# Shaping an antibody Fv against a ribonuclease P protein

The target is the ribonuclease P protein component from Butyrivibrio.

Target sequence: MKSLRKSHEFKNVYNNGRSIADRYLVLYVWENKTQDSYLGISCSKKIGNSVVRHHFARLIREIVRLHEQMFNSGLNIVVVARSASKDADYHTLEDSFLKLMARAHLMQNSEQV

Starting Fv, numbered sequentially along each chain: VH: EVKLLESGPGLVAPSESLSITCTISGFDLTNASISWIRQPPGKGLEWLGVILYNGNKVFNSLFKSRLSITRDNSKSQVFLEMDSLQTDDTAMYYCAKTKEFMGINYWGQGTSVTVSS VL: EIVMTQSPKFMSTSIGDRVNITCKATQNVGDQVTWYQQKPGQSPQALIFLADLQNTGVPARFTGSGSGTDFTLTINNVKSEDLADYFCLQNREPPFTFGSGTKLEIK

This is the structural model for those sequences.
Amino acid sequence: MKSLRKSHEFKNVYNNGRSIADRYLVLYVWENKTQDSYLGISCSKKIGNSVVRHHFARLIREIVRLHEQMFNSGLNIVVVARSASKDADYHTLEDSFLKLMARAHLMQNSEQV
Amino acid sequence: EVKLLESGPGLVAPSESLSITCTISGFDLTNASISWIRQPPGKGLEWLGVILYNGNKVFNSLFKSRLSITRDNSKSQVFLEMDSLQTDDTAMYYCAKTKEFMGINYWGQGTSVTVSS
Amino acid sequence: EIVMTQSPKFMSTSIGDRVNITCKATQNVGDQVTWYQQKPGQSPQALIFLADLQNTGVPARFTGSGSGTDFTLTINNVKSEDLADYFCLQNREPPFTFGSGTKLEIK
């Protein structure tokens, strides 16, 4: 997936997208009507120092990289860390992310093309 | 900018029906869920119900028998209908954009409804 | 129906003070509590989602905490513009229910 980088790109997802959350993450998702998908990662200084925040971002990018073929196309996704993510490992965040995507009906059907 | 604007009758006679229109701008109604909330004078807020982005509806059971919530995505409008009004239905009525699984985010300015003969 | 019991009902405080407002739910609502500010003559504004997630544009001095049944809104370094009513909302189960409110006055 490509990256969201500019603040107005994040704002567009926040304003036009749907949101879903659990203990670890908030996902904002906007269907952009293209074939390209974009990922933004938001981690407040309240979550931790720059080491903690970069670690969170690396985990999310890896989860997305390994699973993005399973996602619907044309998604602008912003992943927001919640306080419980500070100490969460890869497997915990992976389970959280994938369950949220499934609950929001953003996963492709595994039976058909 | 995200905006919601309620338009209602102001005054309703007892036993009559209430109709309020919520007109939205600054976001796409087709992907949004809209709640209705009221605040009686000097009292707390009461959640009336929600119409979800997929058209499904959830009502507060206290009002379910006399409430209807509908939407017209092409007009960017959501409608509240309430039957058999009594004087204790006097309140400020709000429509509000609901973030699924996170609560109510953007509120309209409200419209005052008085039920009086 | 889940009842949200909010306290205090009234609070008089000074600029620069720290204020705590609590909500207790009759049932476990997880983290599905939202805090609102309603200034005189205005509609409510969301401060905190999901018990502890600050809404965009809200000053950092507003924080939320709690899970399960006990929730707290904290206002640090109170300012004159914080004169308002404050409400919690549970959005775990319909009907969604609000706390009775806290009126904050500034001395």
């Amino acid at each position: 997936m490509k990256s969201l980088r500019k603040s107005h790109e994040f704002k567009n997802v926040y304003n036009n997208g749907r949101s879903i959350a659990d203990r670890y993450l908030v996902l904002y998702v906007w269907e952009n009507k293209t074939q390209d998908s974009y990922l933004g990662i938001s981690c407040s200084k309240k979550i931790g120092n720059s080491v903690v925040r970069h670690h969170f971002a690396r985990l999310i990018r890896e989860i997305v990289r390994l699973h993005e073929q399973m996602f619907n196309s044309g998604l602008n996704i912003v992943v927001v860390a919640r306080s419980a993510s500070k100490d969460a490992d890869y497997h915990t965040l992976e389970d959280s992310f994938l369950k949220l995507m499934a609950r929001a009906h953003l996963m492709q059907n595994s039976e058909q093309v | 900018e995200v905006k919601l604007l309620e338009s209602g009758p102001g005054l309703v006679a007892p036993s009559e029906s209430l109709s309020i229109t919520c007109t939205i701008s600054g976001f796409d109604l087709t992907n949004a869920s809209i709640s209705w909330i009221r605040q009686p004078p000097g009292k707390g807020l009461e959640w009336l119900g929600v119409i979800l982005y997929n058209g499904n509806k959830v009502f507060n059971s206290l009002f379910k028998s006399r409430l209807s919530i509908t939407r017209d995505n092409s007009k960017s409008q959501v409608f509240l209908e309430m039957d058999s009004l009594q004087t204790d239905d006097t309140a400020m009525y709000y429509c509000a954009k609901t973030k699924e699984f996170m609560g109510i985010n953007y509120w309209g300015q409200g419209t005052s409804v008085t039920v009086s003969s | 129906e889940i009842v949200m019991t909010q306290s205090p009902k009234f609070m008089s405080t000074s600029i620069g003070d720290r204020v705590n407002i609590t909500c207790k739910a009759t049932q476990n609502v997880g983290d599905q509590v939202t805090w609102y500010q309603q200034k005189p003559g205005q509609s409510p504004q969301a401060l905190i989602f999901l018990a502890d997630l600050q809404n965009t544009g809200v000053p950092a001095r507003f924080t939320g905490s709690g899970s399960g049944t006990d929730f707290t809104l904290t206002i640090n370094n109170v300012k004159s513009e914080d004169l308002a009513d404050y409400f919690c909302l549970q959005n775990r189960e319909p009907p969604f229910t609000f706390g009775s409110g806290t009126k904050l006055e500034i001395k």

All structures and binding changes described here are computed predictions, not measurements.

## CDR-H3 and the target's strands

The first variant carries VH K99M in CDR-H3. The starting Fv cannot be placed reliably on the target, so VH Lys99 has no contacts to describe. The K99M change seems to help predicted binding greatly, and this variant becomes the baseline. The Fv now adopts a defined position, with VH Met99 grazing target Ser19 and Tyr28. An uncharged, flexible side chain probably suits this strand surface better than a lysine, whose charge is costly to shield from water.

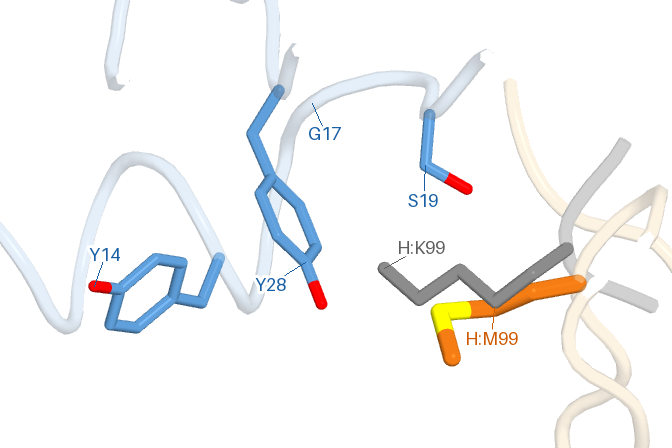
VH K99M, with the old side chain in gray, the new one in orange, and target Tyr14, Gly17, Ser19 and Tyr28 in blue. These views use one predicted model apiece and draw its polar contacts as dashes; only those that persist from model to model count as bonds in the text.

Next door, VH E100Q replaces a glutamate that lightly touches target Ser19 with its neutral amide counterpart. E100Q seems to diminish predicted affinity sharply, so Glu100 stays. The variant has no dependable binding position. Because the two side chains are nearly the same shape, the negative charge may matter against this basic target, although the glutamate's slight contact does not show how.

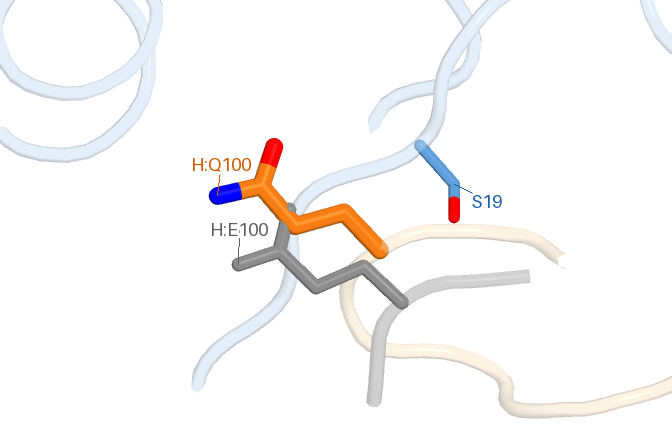
VH E100Q beside target Ser19.

VH M102F puts an aromatic ring in place of a methionine that rests against target Val26 and Tyr28. The modeled grip of the M102F variant on the target loosens greatly, and the edit is dropped. No reliable complex emerges. A broad, rigid ring may not fit where the slender methionine chain can bend into place.

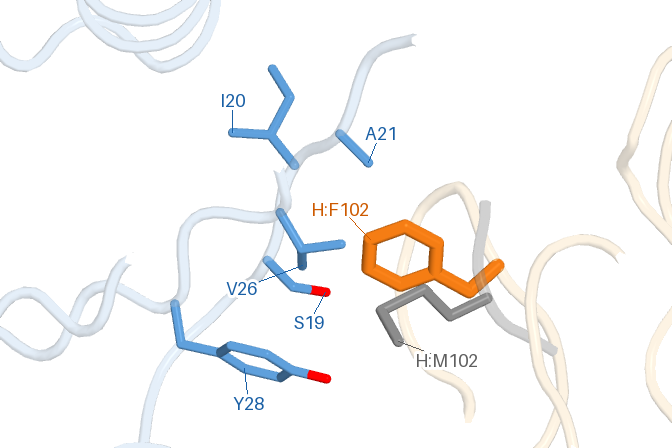
VH M102F with target Ser19, Ile20, Ala21, Val26 and Tyr28.

VH M102I exchanges the same methionine, on target Val26 and Tyr28, for a shorter, branched side chain. After M102I, the predicted affinity is higher, and the edit joins K99M in the baseline. VH Ile102 sits against target Ser19, while VH Asn31 gains a hydrogen bond to the backbone of target Asn16. A compact hydrophobic group may let the loop settle more closely than methionine or phenylalanine allows.

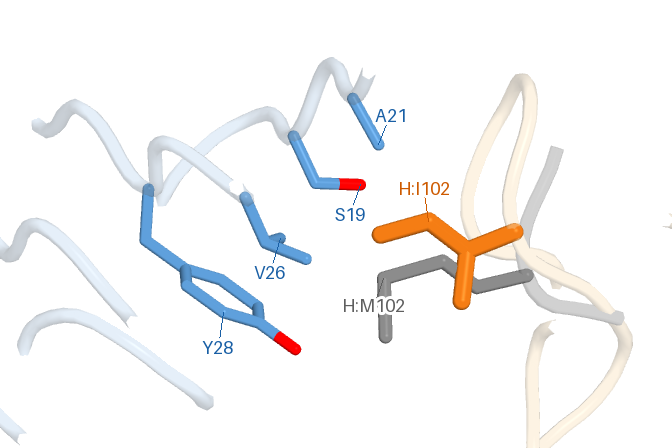
VH M102I with target Ser19, Ala21, Val26 and Tyr28.

## The flanking loops, CDR-H1 and CDR-L2

VH F27W enlarges a CDR-H1 ring that brushes Asn15 and Asn16 in a target helix. For this binder, F27W is predicted to hinder binding, and it is set aside. The tryptophan touches the same pair just as lightly. VH Asn31 loses its hydrogen bond to target Asn16, and VH Lys97 gains one to the backbone of target Tyr14. The extra bulk appears to shift its neighbors without adding useful packing.

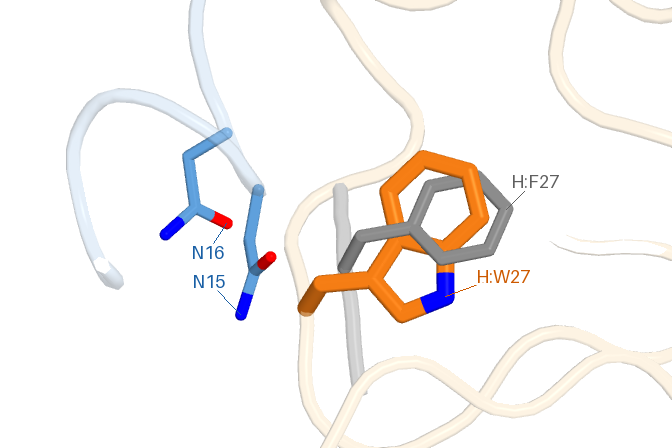
VH F27W near target Asn15 and Asn16.

In CDR-L2, VL L50Y replaces a leucine that lies against target Arg82 and hydrogen-bonds to it through its own backbone. Modeling suggests that L50Y, versus the baseline, greatly loosens binding, so Leu50 is retained. The Fv can no longer be positioned with confidence. Tyrosine offers the same backbone groups, which points to its longer, stiffer side chain as the likely obstacle.

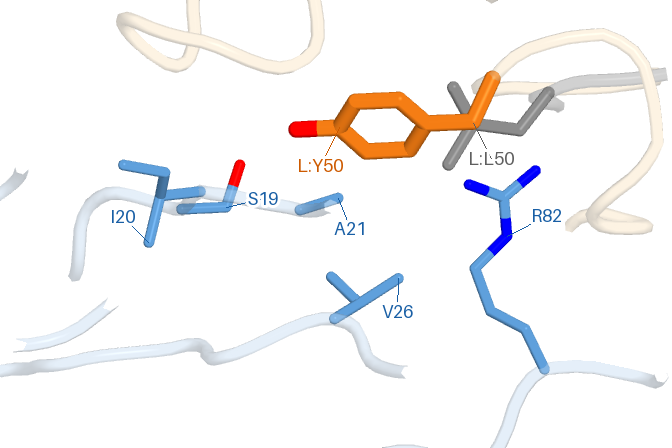
VL L50Y with target Ser19, Ile20, Ala21, Val26 and Arg82.

Back in CDR-H1, VH D28S removes the charge from a residue whose backbone hydrogen-bonds to target Asn16. The D28S change seems to do next to nothing to predicted binding, and the baseline keeps Asp28. VH Ser28 makes only faint contact with target Asn16, suggesting that neither the charge nor that hydrogen bond contributes much.

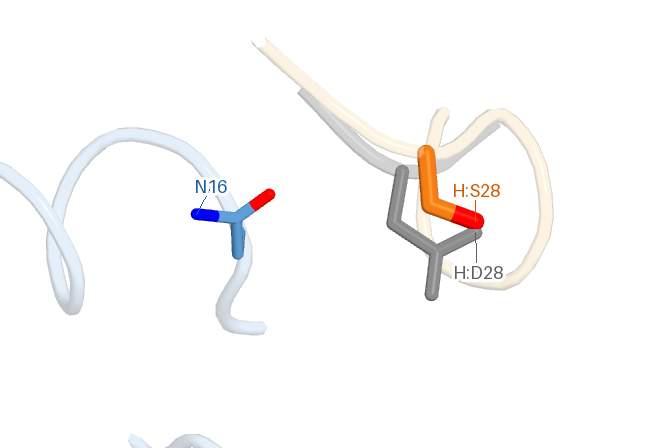
VH D28S beside target Asn16.

## Around target Ala21 and Val26

The variant VH F101D/VL L53M edits both chains. VH Phe101 leans on target Ile20, while VL Leu53 only skims target Val26, Val80 and Ala81. F101D/L53M seems to enhance predicted affinity, and both edits enter the baseline.

VH Asp101 packs against target Ile20 and Ala21, hydrogen-bonds to the Ala21 backbone and forms a salt bridge with target Arg103. VL Met53 rests on target Val26 and Arg82. VH Met99 also settles onto target Arg18, Ser19 and Tyr28, although VL Asp52 loses a hydrogen bond to target Ser83. Both the aspartate's polar partners and the methionine's longer reach are plausible sources of the gain, but the paired edits cannot be credited separately.

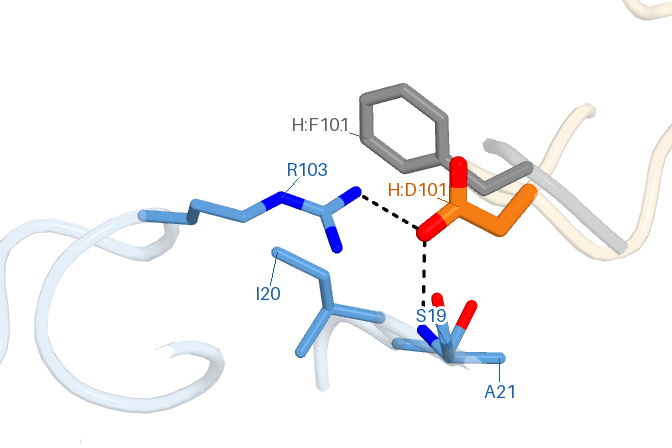
VH F101D with target Ser19, Ile20, Ala21 and Arg103.

VH D101E adds one carbon to the aspartate that now engages target Ile20, Ala21 and Arg103. The predicted grip of the D101E variant loosens, so Asp101 remains. Glutamate preserves the salt bridge and the hydrogen bond but no longer packs against target Ala21, and VH Met99 loses its packing on target Arg18, Ser19 and Tyr28. New contacts from VH Ile102 to target Val26 and from VL Asp52 to target Ser83 do not make up the difference. The longer acid probably reaches the same partners at the price of displacing the loop.

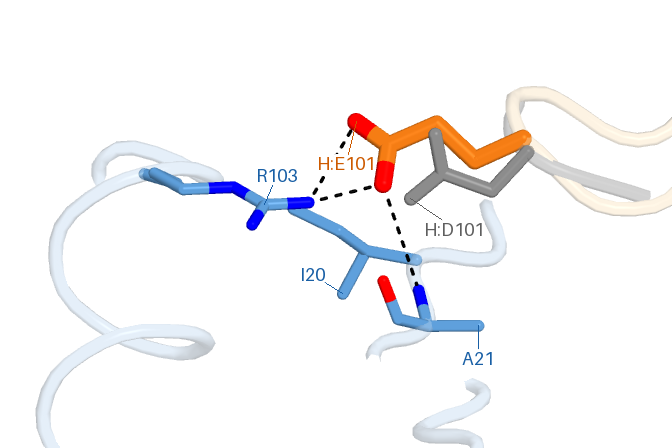
VH D101E with target Ile20, Ala21 and Arg103.

## Across CDR-H3, CDR-H1 and CDR-L3

VH I104F enlarges a CDR-H3 residue that has no consistent contact with the target. After I104F, the computed affinity is about the same, and the baseline stands. The phenylalanine does not engage the target either. Packing is lost between VH Met99 and target Ser19, and between VH Asp101 and target Ile20 and Ala21, so some contacts can apparently lapse at little cost.

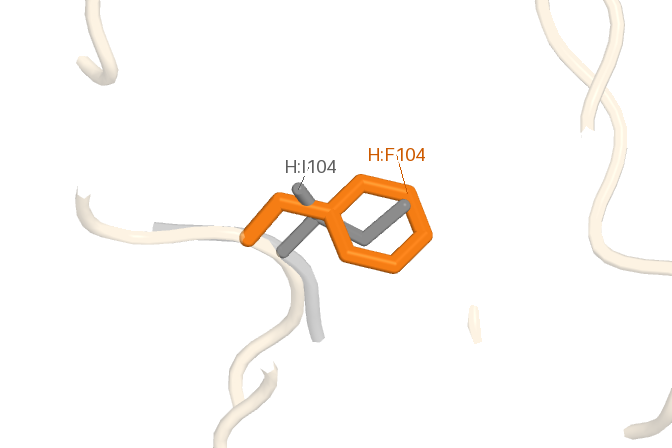
VH I104F, with no target residue near enough to be shown.

VH T30S/VL E93Q combines edits in CDR-H1 and CDR-L3, where neither original residue holds a contact with the target. For this binder, the pair is predicted to be binding-neutral, and it is not adopted. Neither replacement finds a partner, and VH Asp101 loses its packing on target Ile20. Both edits may be harmless, though a paired result could also conceal opposing effects.

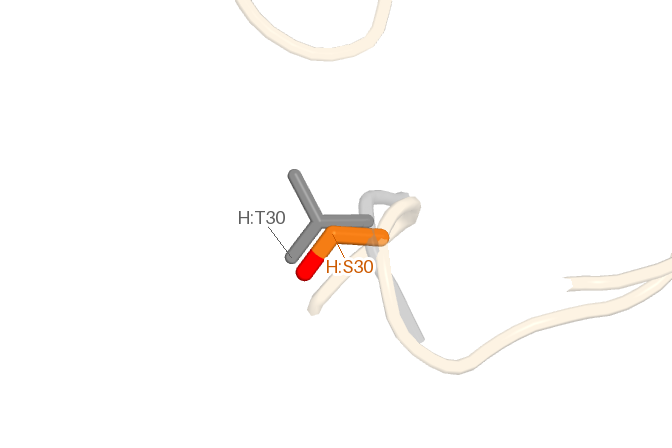
VH T30S, with no target residue within drawing range.

VL E93Q alone neutralizes that same glutamate, which lacks a steady target partner. The modeled complex suggests that E93Q, versus the baseline, does not appreciably change binding, and Glu93 stays. VL Gln93 remains unengaged, while VL Asp52 regains its hydrogen bond to target Ser83. The contrast with VH E100Q suggests that the value of a negative charge depends on where it sits.

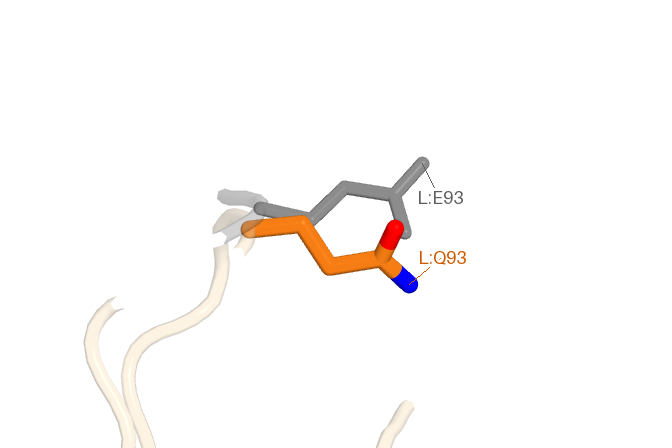
VL E93Q, with no target residue close enough to appear.

VH I102N swaps the isoleucine, which in the current baseline lies against target Ser19 and Tyr28, for a polar residue of similar size. The I102N change seems to hurt predicted binding, so Ile102 is kept. VH Asn102 hydrogen-bonds to both target residues. However, target Arg18 loses its hydrogen bond with VH Tyr53 and its packing with VH Met99, and the VH Glu100 backbone releases target Ser19. New hydrogen bonds must repay the cost of taking polar groups out of water, and here compact nonpolar packing appears to be worth more.

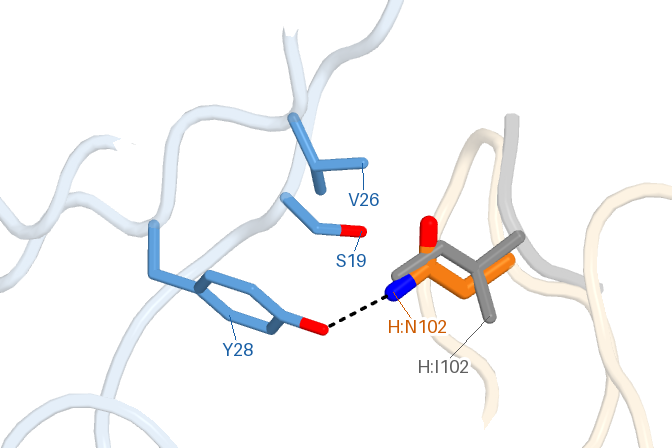
VH I102N with target Ser19, Val26 and Tyr28.

VH T30S on its own trims a methyl group from a threonine with no lasting target contact. T30S seems to leave predicted affinity intact, and the baseline is unchanged. The serine makes no steady contact, and nothing else is gained or lost. Since VL E93Q is also neutral alone, their combined result is unlikely to reflect cancellation.

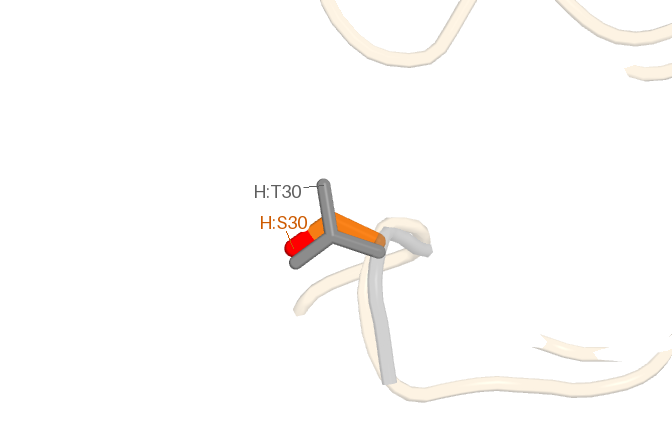
VH T30S, with no target residue near enough to be drawn.

VH G26T/I104F adds a side chain at Gly26, which grazes target Asn16, and again enlarges the unengaged Ile104. The modeled grip of this variant neither tightens nor loosens noticeably, and neither edit is carried forward. VH Thr26 still only grazes target Asn16, and VH Phe104 finds no partner. VH Phe27 now packs against target Asn16, and VH Asn31 meets target Trp30 and hydrogen-bonds to the backbone of target Glu31. Meanwhile, VH Asp101 and Ile102 lose packing on target Ile20 and Ser19, respectively. Gains in CDR-H1 may offset losses in CDR-H3, or all these shifts may be minor.

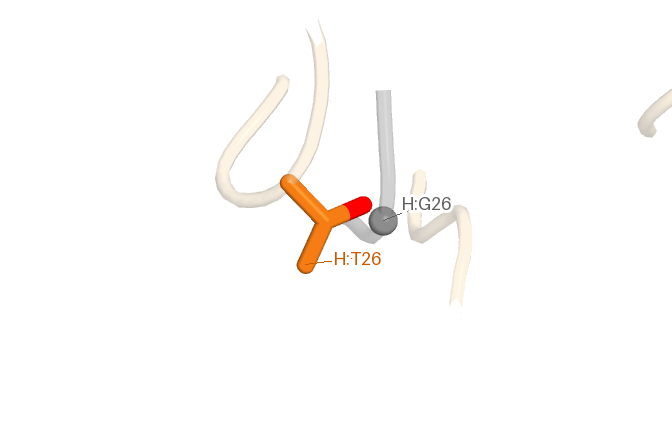
VH G26T, with no target residue close enough to be shown.

## Along the target from Asn15 to Ile20

VH K97M replaces a lysine at the base of CDR-H3 that hydrogen-bonds to the backbone of target Asn15. After K97M, the predicted affinity is much lower, so Lys97 stays. VH Met97 has no stable target contact, and VH Met99 loses its packing on target Arg18, Ser19 and Tyr28, even as VH Phe27 and Ile102 gain packing on target Asn16 and Val26, respectively. The lysine's amino group probably anchors the loop to a carbonyl at the end of the target helix, which methionine cannot do. The same substitution thus has opposite predicted effects at VH positions 97 and 99.

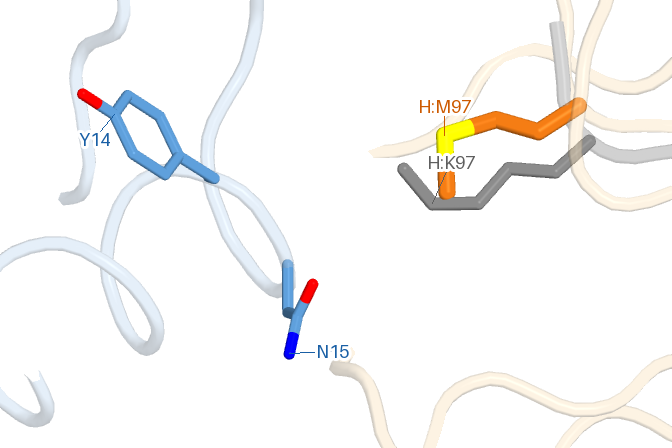
VH K97M near target Tyr14 and Asn15.

VH E100L replaces a glutamate that now packs against target Ile20 and hydrogen-bonds through its backbone to target Ser19. For this binder, E100L is expected to hinder binding, and it is not kept. Leucine retains the backbone bond but, despite being hydrophobic, does not pack on target Ile20. VH Met99 again loses its packing, while VH Ile102 picks up target Val26 and VL Asp52 bonds to target Ser83. Both uncharged replacements at this position fare worse than their respective baselines, which suggests a role for the acid, although no salt bridge accounts for it.

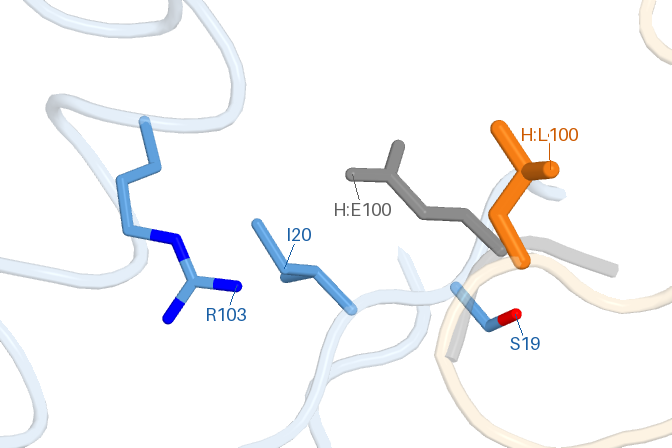
VH E100L with target Ser19, Ile20 and Arg103.

VH N31I places a branched hydrophobic residue where an asparagine lightly touches target Asn16, Arg18 and Trp30. The modeled complex suggests that N31I, versus the baseline, greatly loosens binding, and Asn31 is retained. VH Ile31 brushes only target Asn16. VH Tyr53, in CDR-H2, loses both its hydrogen bond and its packing with target Arg18, and VH Asp101 stops packing on target Ala21. The asparagine may matter chiefly by helping to position its neighbors around target Arg18.

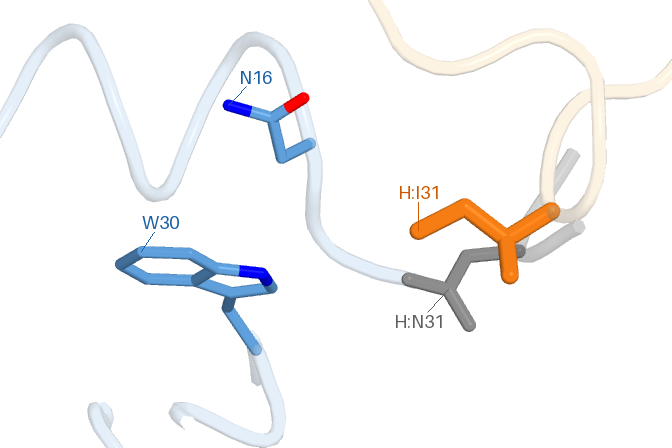
VH N31I near target Asn16 and Trp30.

## The whole interface

The best design overall carries VH K99M/F101D/M102I and VL L53M. It is predicted to bind far better than the starting Fv, through a confidently modeled interface.

Final sequence: VH: EVKLLESGPGLVAPSESLSITCTISGFDLTNASISWIRQPPGKGLEWLGVILYNGNKVFNSLFKSRLSITRDNSKSQVFLEMDSLQTDDTAMYYCAKTMEDIGINYWGQGTSVTVSS VL: EIVMTQSPKFMSTSIGDRVNITCKATQNVGDQVTWYQQKPGQSPQALIFLADMQNTGVPARFTGSGSGTDFTLTINNVKSEDLADYFCLQNREPPFTFGSGTKLEIK

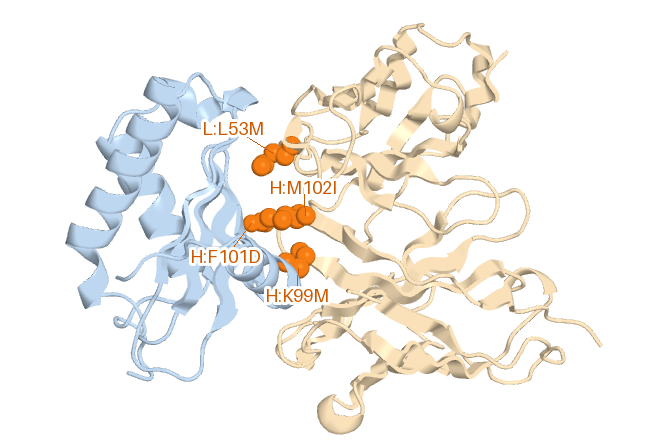
The whole final complex, with the target in pale blue, the Fv in pale orange and the side chains that differ from the start as orange spheres.

The predictions favor a CDR-H3 fitted closely to the target strand from Arg18 to Ala21 and to nearby target Tyr28. That means a flexible, nonpolar methionine at VH 99, glutamate at VH 100 and a compact hydrophobic isoleucine at VH 102. At VH 101, the shorter aspartate is preferred to glutamate for reaching target Arg103 and the backbone of target Ala21.

On one flank, the predictions favor VH Lys97 as a hydrogen-bond donor to the backbone of target Asn15, with the small, polar VH Asn31 and aromatic VH Tyr53 near target Arg18. On the other, VL Asp31 and Asp52 form salt bridges with target Arg82 while the aliphatic VL Leu50 and Met53 pack against it, though of these four only position 50 is varied alone.

The edits tried at VH 26, 28, 30 and 104 and at VL 93 make little predicted difference. The changes to avoid are bulkier aromatic side chains at VH 27, VH 102 or VL 50, loss of charge at VH 97 or 100, a polar amide at VH 102 and a branched hydrophobic residue at VH 31.